Q: The target is a helix-turn-helix protein from Clostridium.

Target sequence: MNNLIKQYREKAGLTQQEMAKQLKIAVSTYNMIENGKRGISLYNAKRISVLLKVSIDDLFFKKVVHK

Starting antibody Fv: VH: EVQLVQSGAEVKKPGSSVKVSCKASGYTFSSYIISWVRQAPGQGLEWMGEIYSFVDLTYYAQKFQGRVTITADESTSTAYMELSSLRSEDTAVYYCARSWSGRSYGADYWGQGTLVTVSS VL: NFMLTQPHSVSESPGKTVTISCTRSSGSIGRGGVQWYQQRPGSAPTTVIYRNSNRPSGVPDRFSGSIDSSSNSASLTISGLKTEDEADYYCQSWDFAKHVAVFGGGTKLTVL

Structure prediction before any mutation:
């Protein structure tokens, strides 16, 4: 898993359906992107960044710190 | 030197429209969000909407949905806010602000403001 | 939308410390990130804190921001008060479901 989209989406109180609607993509496509099963274009990565108000770096390149 | 320079003050009659411009310089225009915020005399700040033209995102506060149109012209690095069906309660100073893209989404630079007075 | 509630006014003497609160009515205060804006009379607002506790370049370190989850509030603290700090202060956060910025009602700070 190379992204933190789910964590930030849940923190924002948004459902996958709401995210998919705002991105104008199918919920199944969004689910695959969020779970790292499908690549994401730079265009859609920036849209997710704006929707969640979180940087591209924090969403896609931040390392997970294990407790 | 990031700058946001807005068009001059306007006096409008009820029922008309106003279009305020916000010319940006000192940065790559398409890389940032432009937000619009207004302030009625003696009142607080009120968010109207924002545009991130690079990725075709435009959002409006529900209060203004149907009356406000926010656009951008990347070739002139200029954002516009048009408010239609003006009423006296629309008398306010209208600000554009640059919001960060990437690390933070707070407004970091503000235009000087444009006074729009709606009177009969 | 949720609301952000600020005290209407606060006052304190030069050199002292003041704290301005910003309480969120529903949902977590940390959810949308909290920005603070300073607006001097007759001027455009300027950002003094973004994303809870970060200072933009050029903002003195006597300005600080914090979050208190137990009271569901954010605070702007200004230490070493100067007369130039006399201004209106607004907190702001995001309602993500509606994609709207929500402003607090503003706090007038008097330094005297």
């Amino acid at each position: 898993m190379n992204n933190l989209i789910k964590q930030y989406r849940e923190k924002a109180g948004l459902t996958q359906q709401e995210m998919a609607k705002q991105l104008k993509i199918a919920v199944s496509t969004y689910n695959m992107i969020e779970n790292g099963k499908r690549g994401i274009s730079l265009y859609n990565a920036k849209r997710i960044s704006v929707l969640l108000k979180v940087s591209i770096d924090d969403l896609f390149f931040k390392k997970v710190v294990h407790k | 030197e990031v700058q946001l320079v807005q068009s001059g003050a306007e006096v409008k009659k009820p029922g008309s429209s106003v279009k305020v411009s916000c010319k940006a310089s000192g940065y790559t225009f398409s890389s940032y969000i432009i937000s619009w915020v207004r302030q009625a005399p003696g009142q607080g700040l009120e968010w109207m909407g924002e545009i991130y033209s690079f990725v075709d995102l435009t959002y409006y506060a529900q209060k203004f949905q149907g009356r406000v149109t926010i656009t951008a012209d990347e070739s002139t690095s200029t954002a516009y806010m048009e408010l239609s069906s003006l009423r006296s309660e629309d008398t306010a100073v209208y600000y554009c602000a640059r919001s960060w893209s990437g690390r933070s989404y707070g407004a970091d630079y503000w235009g000087q403001g444009t006074l729009v007075t709606v009177s009969s | 939308n949720f609301m952000l509630t600020q005290p209407h006014s606060v006052s304190e003497s030069p050199g002292k410390t003041v704290t301005i609160s910003c309480t969120r009515s529903s949902g977590s205060i940390g959810r949308g990130g909290v920005q603070w804006y300073q607006q001097r009379p007759g001027s455009a607002p300027t950002t003094v804190i973004y994303r809870n506790s970060n200072r933009p370049s050029g903002v003195p370190d006597r300005f600080s921001g914090s979050i208190d989850s137990s009271s569901n509030s954010a605070s702007l603290t200004i230490s070493g008060l100067k007369t130039e700090d006399e201004a209106d202060y607004y907190c702001q956060s995001w309602d993500f479901a509606k994609h709207v910025a929500v402003f607090g009602g503003g706090t007038k700070l008097t330094v005297l």

A: The structures and outcomes that follow are all computed predictions about the binding interface, not measurements.

Q: Numbering runs sequentially along each chain, with H: and L: marking the binder's heavy and light chains and no prefix for the target. What would you anticipate from H:D56Y?

A: Essentially no change in predicted binding. In CDR-H2, H:D56 only grazes Y43 and R47. Tyrosine rests against Y43, but neighbouring H:V55 loses its backbone hydrogen bond to R47, so the effects may cancel. The starting design stays.

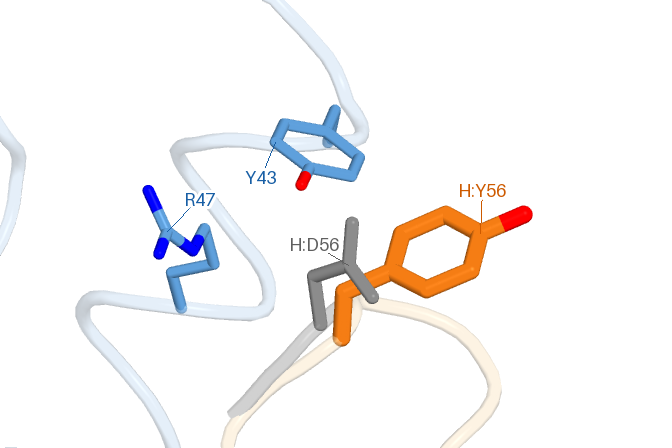
H:D56Y beside Y43 and R47, with the old side chain gray, the new one orange and target residues blue. These views use one predicted model apiece and draw its polar contacts as dashes; some don't hold up in repeat predictions, and the text doesn't count them.

Q: Is the H:R103M candidate a better binder than the best design so far?

A: No, they are predicted to be on par, so arginine stays. This CDR-H3 residue just brushes the target's D57, and methionine finds no lasting contact. There seems to be little to lose here.

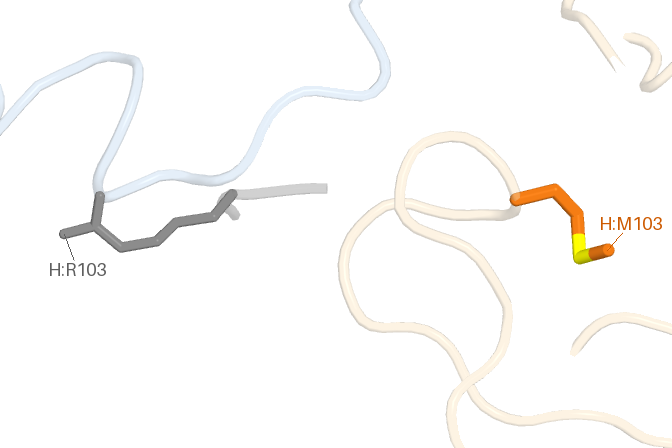
H:R103M, with the old binder laid onto the new pose and no target residue near enough to draw.

Q: Is L:W94Q an upgrade or a downgrade?

A: A large predicted downgrade, and it is dropped. The CDR-L3 tryptophan lies against K53, and a broad ring suits lysine's long hydrocarbon stem. With glutamine, the binder cannot be placed reliably on the target, so blaming the loss of that packing is an inference.

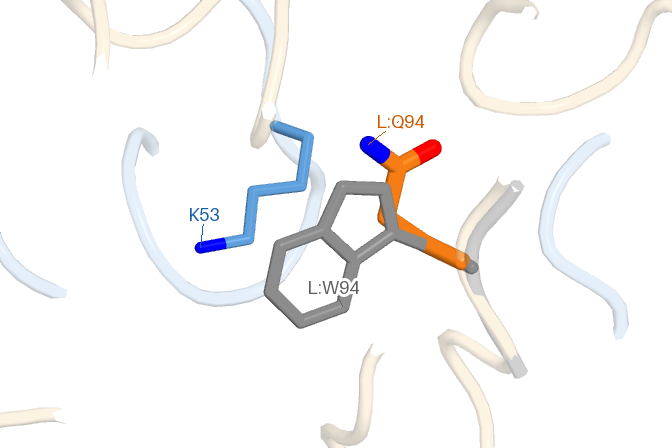
L:W94Q near target K53, with the variant laid onto the earlier design's pose.

Q: Is L:W94Y predicted to improve on the best design so far?

A: No, it is a step backward, and tryptophan stays. The pose is again too uncertain to read contacts from. Tyrosine costs less than glutamine, suggesting that a smaller aromatic ring partly substitutes for tryptophan against K53.

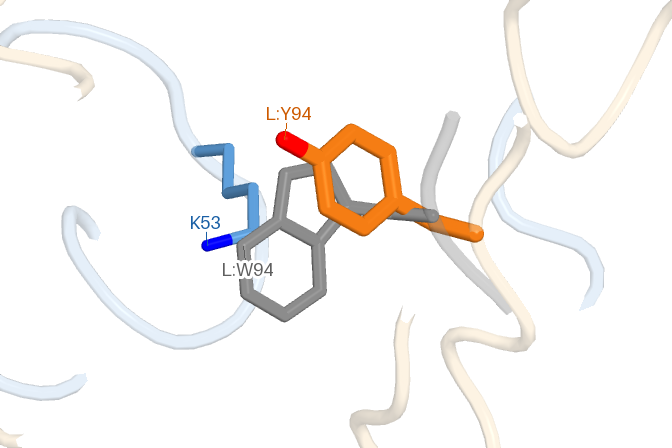
L:W94Y beside target K53.

Q: What outcome would you expect from L:G33F?

A: A predicted improvement, making this the best design so far. Glycine at this CDR-L1 position has no stable contact, whereas phenylalanine reaches K11. The added nonpolar surface against the lysine's stem may account for the gain.

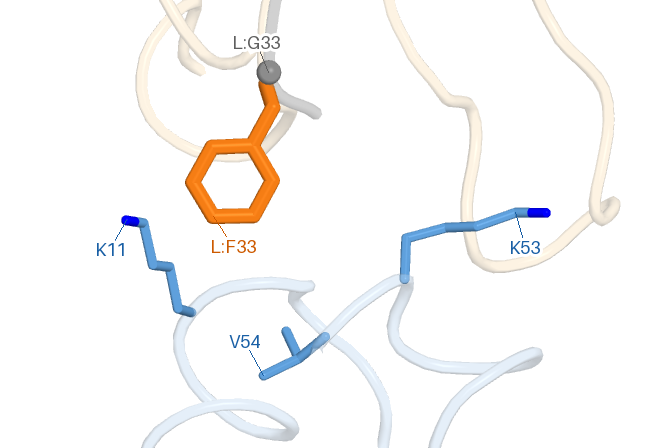
L:G33F with target K11, K53 and V54.

Q: With L:G33F carried forward, does H:Y59Q make a better binder?

A: No, the prediction is about level, and tyrosine stays. In CDR-H2, H:Y59 leans on L51, while glutamine only skims V50, L51 and K53. Packing also disappears between L:R31 and G13, L:F33 and K11, and L:H99 and V50. The contacts don't explain why this costs so little.

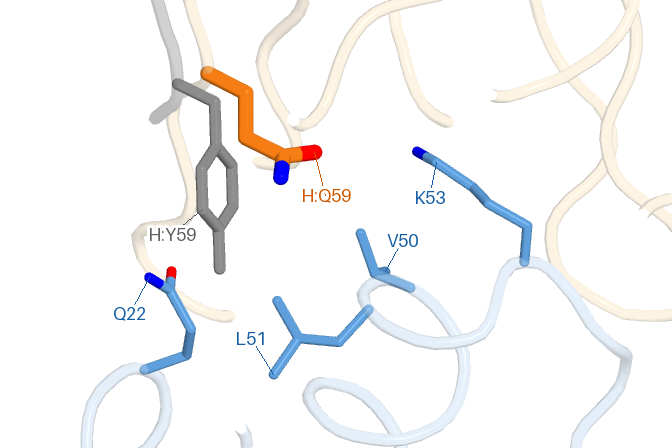
H:Y59Q with target Q22, V50, L51 and K53.

Q: Does L:F96Y move the design up or down?

A: Neither, it is predicted to be a sideways move and is not kept. In CDR-L3, either ring nestles among A12, L14, L52 and K53, with a backbone hydrogen bond to Q22, so the extra hydroxyl appears tolerated. Elsewhere, H:Y105 gains a hydrogen bond to D58, and L:F33 leaves K11.

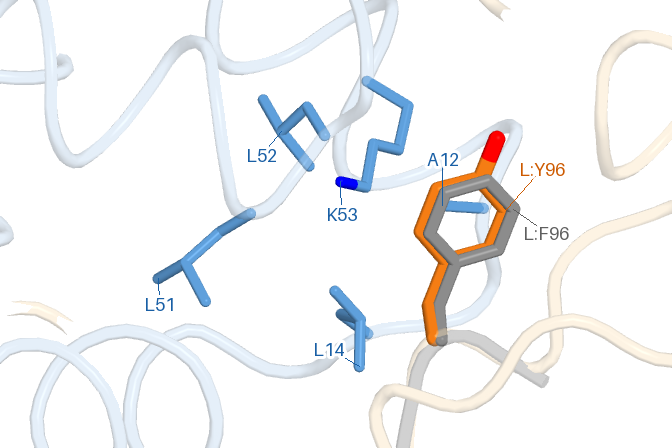
L:F96Y among target A12, L14, L51, L52 and K53.

Q: Would L:A97I be an improvement on the best design so far?

A: Yes, a predicted improvement, and it is carried forward. This CDR-L3 alanine lightly touches L14 and Q22, and isoleucine is similarly peripheral beside G13, L14 and E18. However, H:Y59 gains a hydrogen bond to Q22, while L:R31 stops packing against G13 and L:F33 against K11. The benefit may be indirect, since isoleucine's own contacts don't explain it.

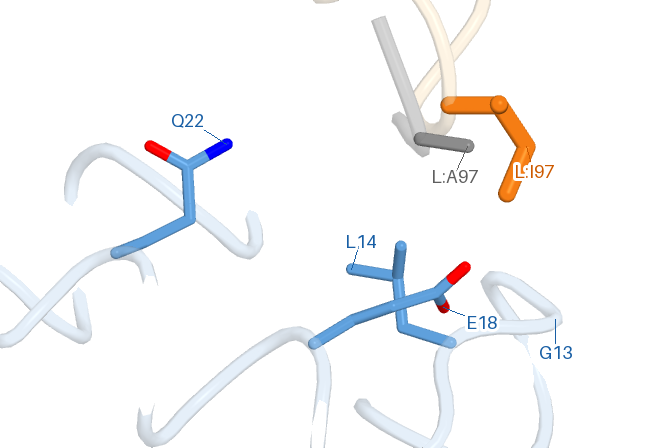
L:A97I with target G13, L14, E18 and Q22.

Q: If H:D56W is added to that design, what would you anticipate?

A: A decline in predicted binding, so aspartate stays. H:D56 now forms a hydrogen bond to Y43, which tryptophan trades for a glancing touch. The earlier tyrosine may have been tolerated because it packed against Y43 and had no such bond to replace.

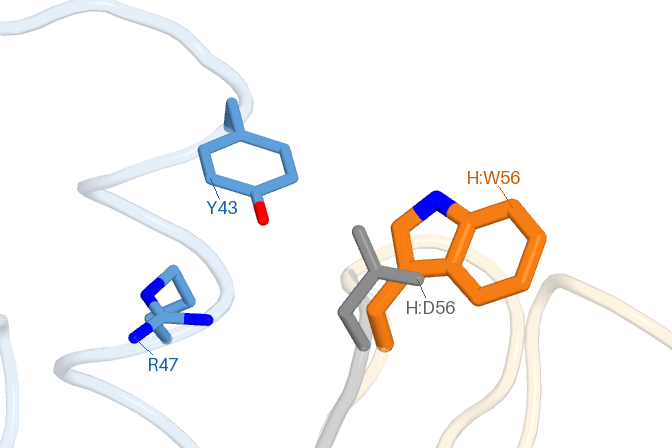
H:D56W near target Y43 and R47.

Q: Is the H:I33L candidate a better binder than the best design so far?

A: No, they are computed to be on par, and isoleucine stays. Both side chains sit against V50 from CDR-H1. Being nonpolar and equal in size, they probably cover the valine similarly.

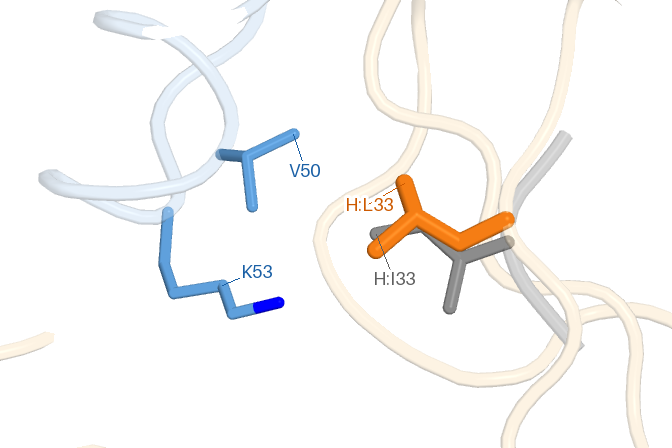
H:I33L with target V50 and K53.

Q: For binding, is H:F54E an upgrade or a downgrade?

A: A predicted upgrade, giving a new best design so far. The CDR-H2 phenylalanine rests against K46, whereas glutamate forms a salt bridge with it. Pairing with this lysine's charge seems more useful than covering it with a ring. H:Y105 also gains packing and a hydrogen bond with S49, which may contribute.

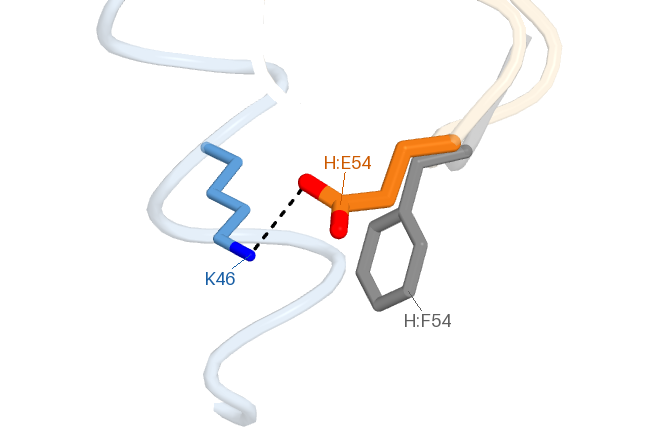
H:F54E beside target K46.

Q: With that glutamate in place, is H:L57N predicted to be an improvement?

A: No, it is a large step backward and is discarded. The CDR-H2 leucine lies across R47 and V50, which polar asparagine hardly reaches. Hydrogen bonds also vanish from the H:V55 backbone to R47, from H:D56 to Y43 and from H:Y59 to Q22. Leucine's nonpolar bulk probably helps seat the whole loop.

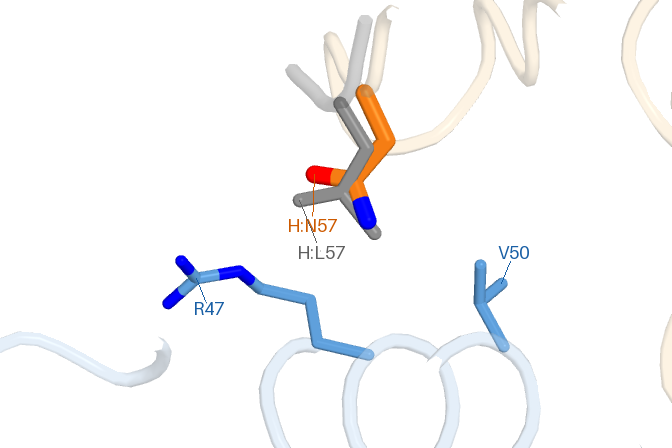
H:L57N with target R47 and V50.

Q: What would you expect H:S104P to do?

A: Essentially nothing to predicted binding, so serine stays. In CDR-H3 it skirts K53, V54, S55 and D58. Proline settles against K53 and V54, but H:Y105 loses its packing and hydrogen bond with S49, plausibly an even trade.

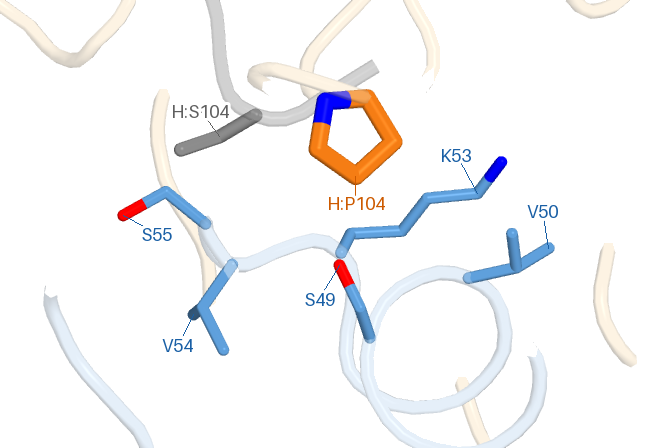
H:S104P near target S49, V50, K53, V54 and S55, with the old binder laid onto the new pose.

Q: Does H:Y59N give a better binder than the best design so far?

A: No, it is predicted to be far poorer and is not kept. Tyrosine's hydrogen bond to Q22 goes, and asparagine makes no persistent contact. L:H99 trades packing against V50 for a hydrogen bond to Q22, and H:E54 adds packing against K46. Glutamine may have fared better because it is longer, or because it replaced a tyrosine not yet bonded to Q22.

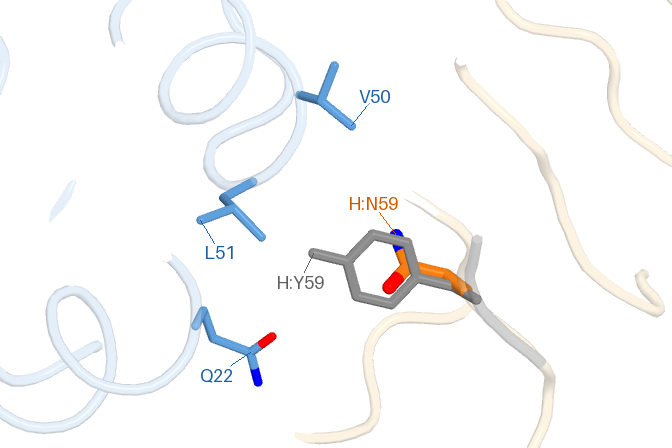
H:Y59N with target Q22, V50 and L51.

Q: Is the H:Y105P mutation an upgrade or a downgrade?

A: A predicted downgrade, so tyrosine stays. From CDR-H3 it spans S49, V50 and K53 and forms a hydrogen bond to S49. Proline keeps only K53, and its short reach and missing hydroxyl probably explain the decline. Elsewhere, H:E54 adds packing against K46. L:R51 in CDR-L2 exchanges its salt bridge with D58 for a hydrogen bond to the K53 backbone and is no longer near the like-charged K62.

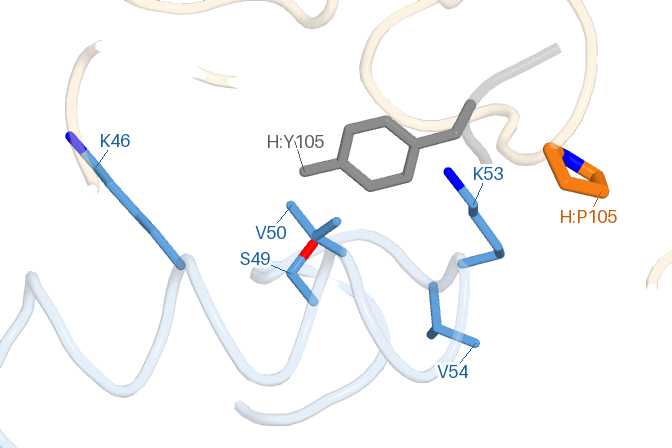
H:Y105P with target K46, S49, V50, K53 and V54.

Q: Which candidate ranks best overall?

A: The one carrying L:G33F+L:A97I+H:F54E. It is predicted to be far better than the start, with moderate confidence in its modelled interface.

Its sequence: VH: EVQLVQSGAEVKKPGSSVKVSCKASGYTFSSYIISWVRQAPGQGLEWMGEIYSEVDLTYYAQKFQGRVTITADESTSTAYMELSSLRSEDTAVYYCARSWSGRSYGADYWGQGTLVTVSS VL: NFMLTQPHSVSESPGKTVTISCTRSSGSIGRGFVQWYQQRPGSAPTTVIYRNSNRPSGVPDRFSGSIDSSSNSASLTISGLKTEDEADYYCQSWDFIKHVAVFGGGTKLTVL

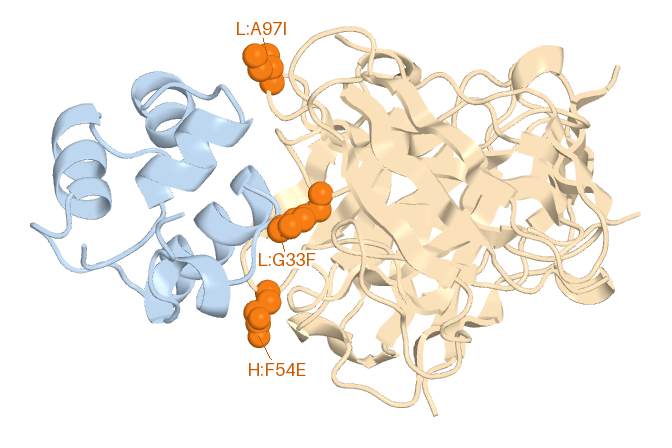
The whole final complex, with the target pale blue, the binder pale orange and side chains that differ from the start as orange spheres.

Q: What does this target want from a binder?

A: The predictions favor nonpolar and aromatic cover around V50 and K53. H:I33, H:Y52, H:L57, H:Y105 and L:H99 gather on V50. K53 takes a large ring at L:W94 and a salt bridge from H:E50, while L:F96 covers the adjoining A12, L14 and L52.

Around that core, they favor matched polar partners: glutamate at H:54 for K46, aspartate at H:56 for Y43, and tyrosines at H:59 and H:105 for Q22 and S49. The H:V55 backbone bonds to Y43 and R47, L:G30 and L:R31 to K11, and L:R51 pairs with D58. Larger nonpolar residues are also preferred at L:33 and L:97, though neither is a main contact in the final model.

Conservative swaps at H:33 and L:96 look tolerated, as do the mutations tried at H:103 and H:104. The predictions argue against shrinking L:W94, putting asparagine at H:57 or H:59, replacing the bonded H:D56 with tryptophan, or giving up H:Y105 for proline.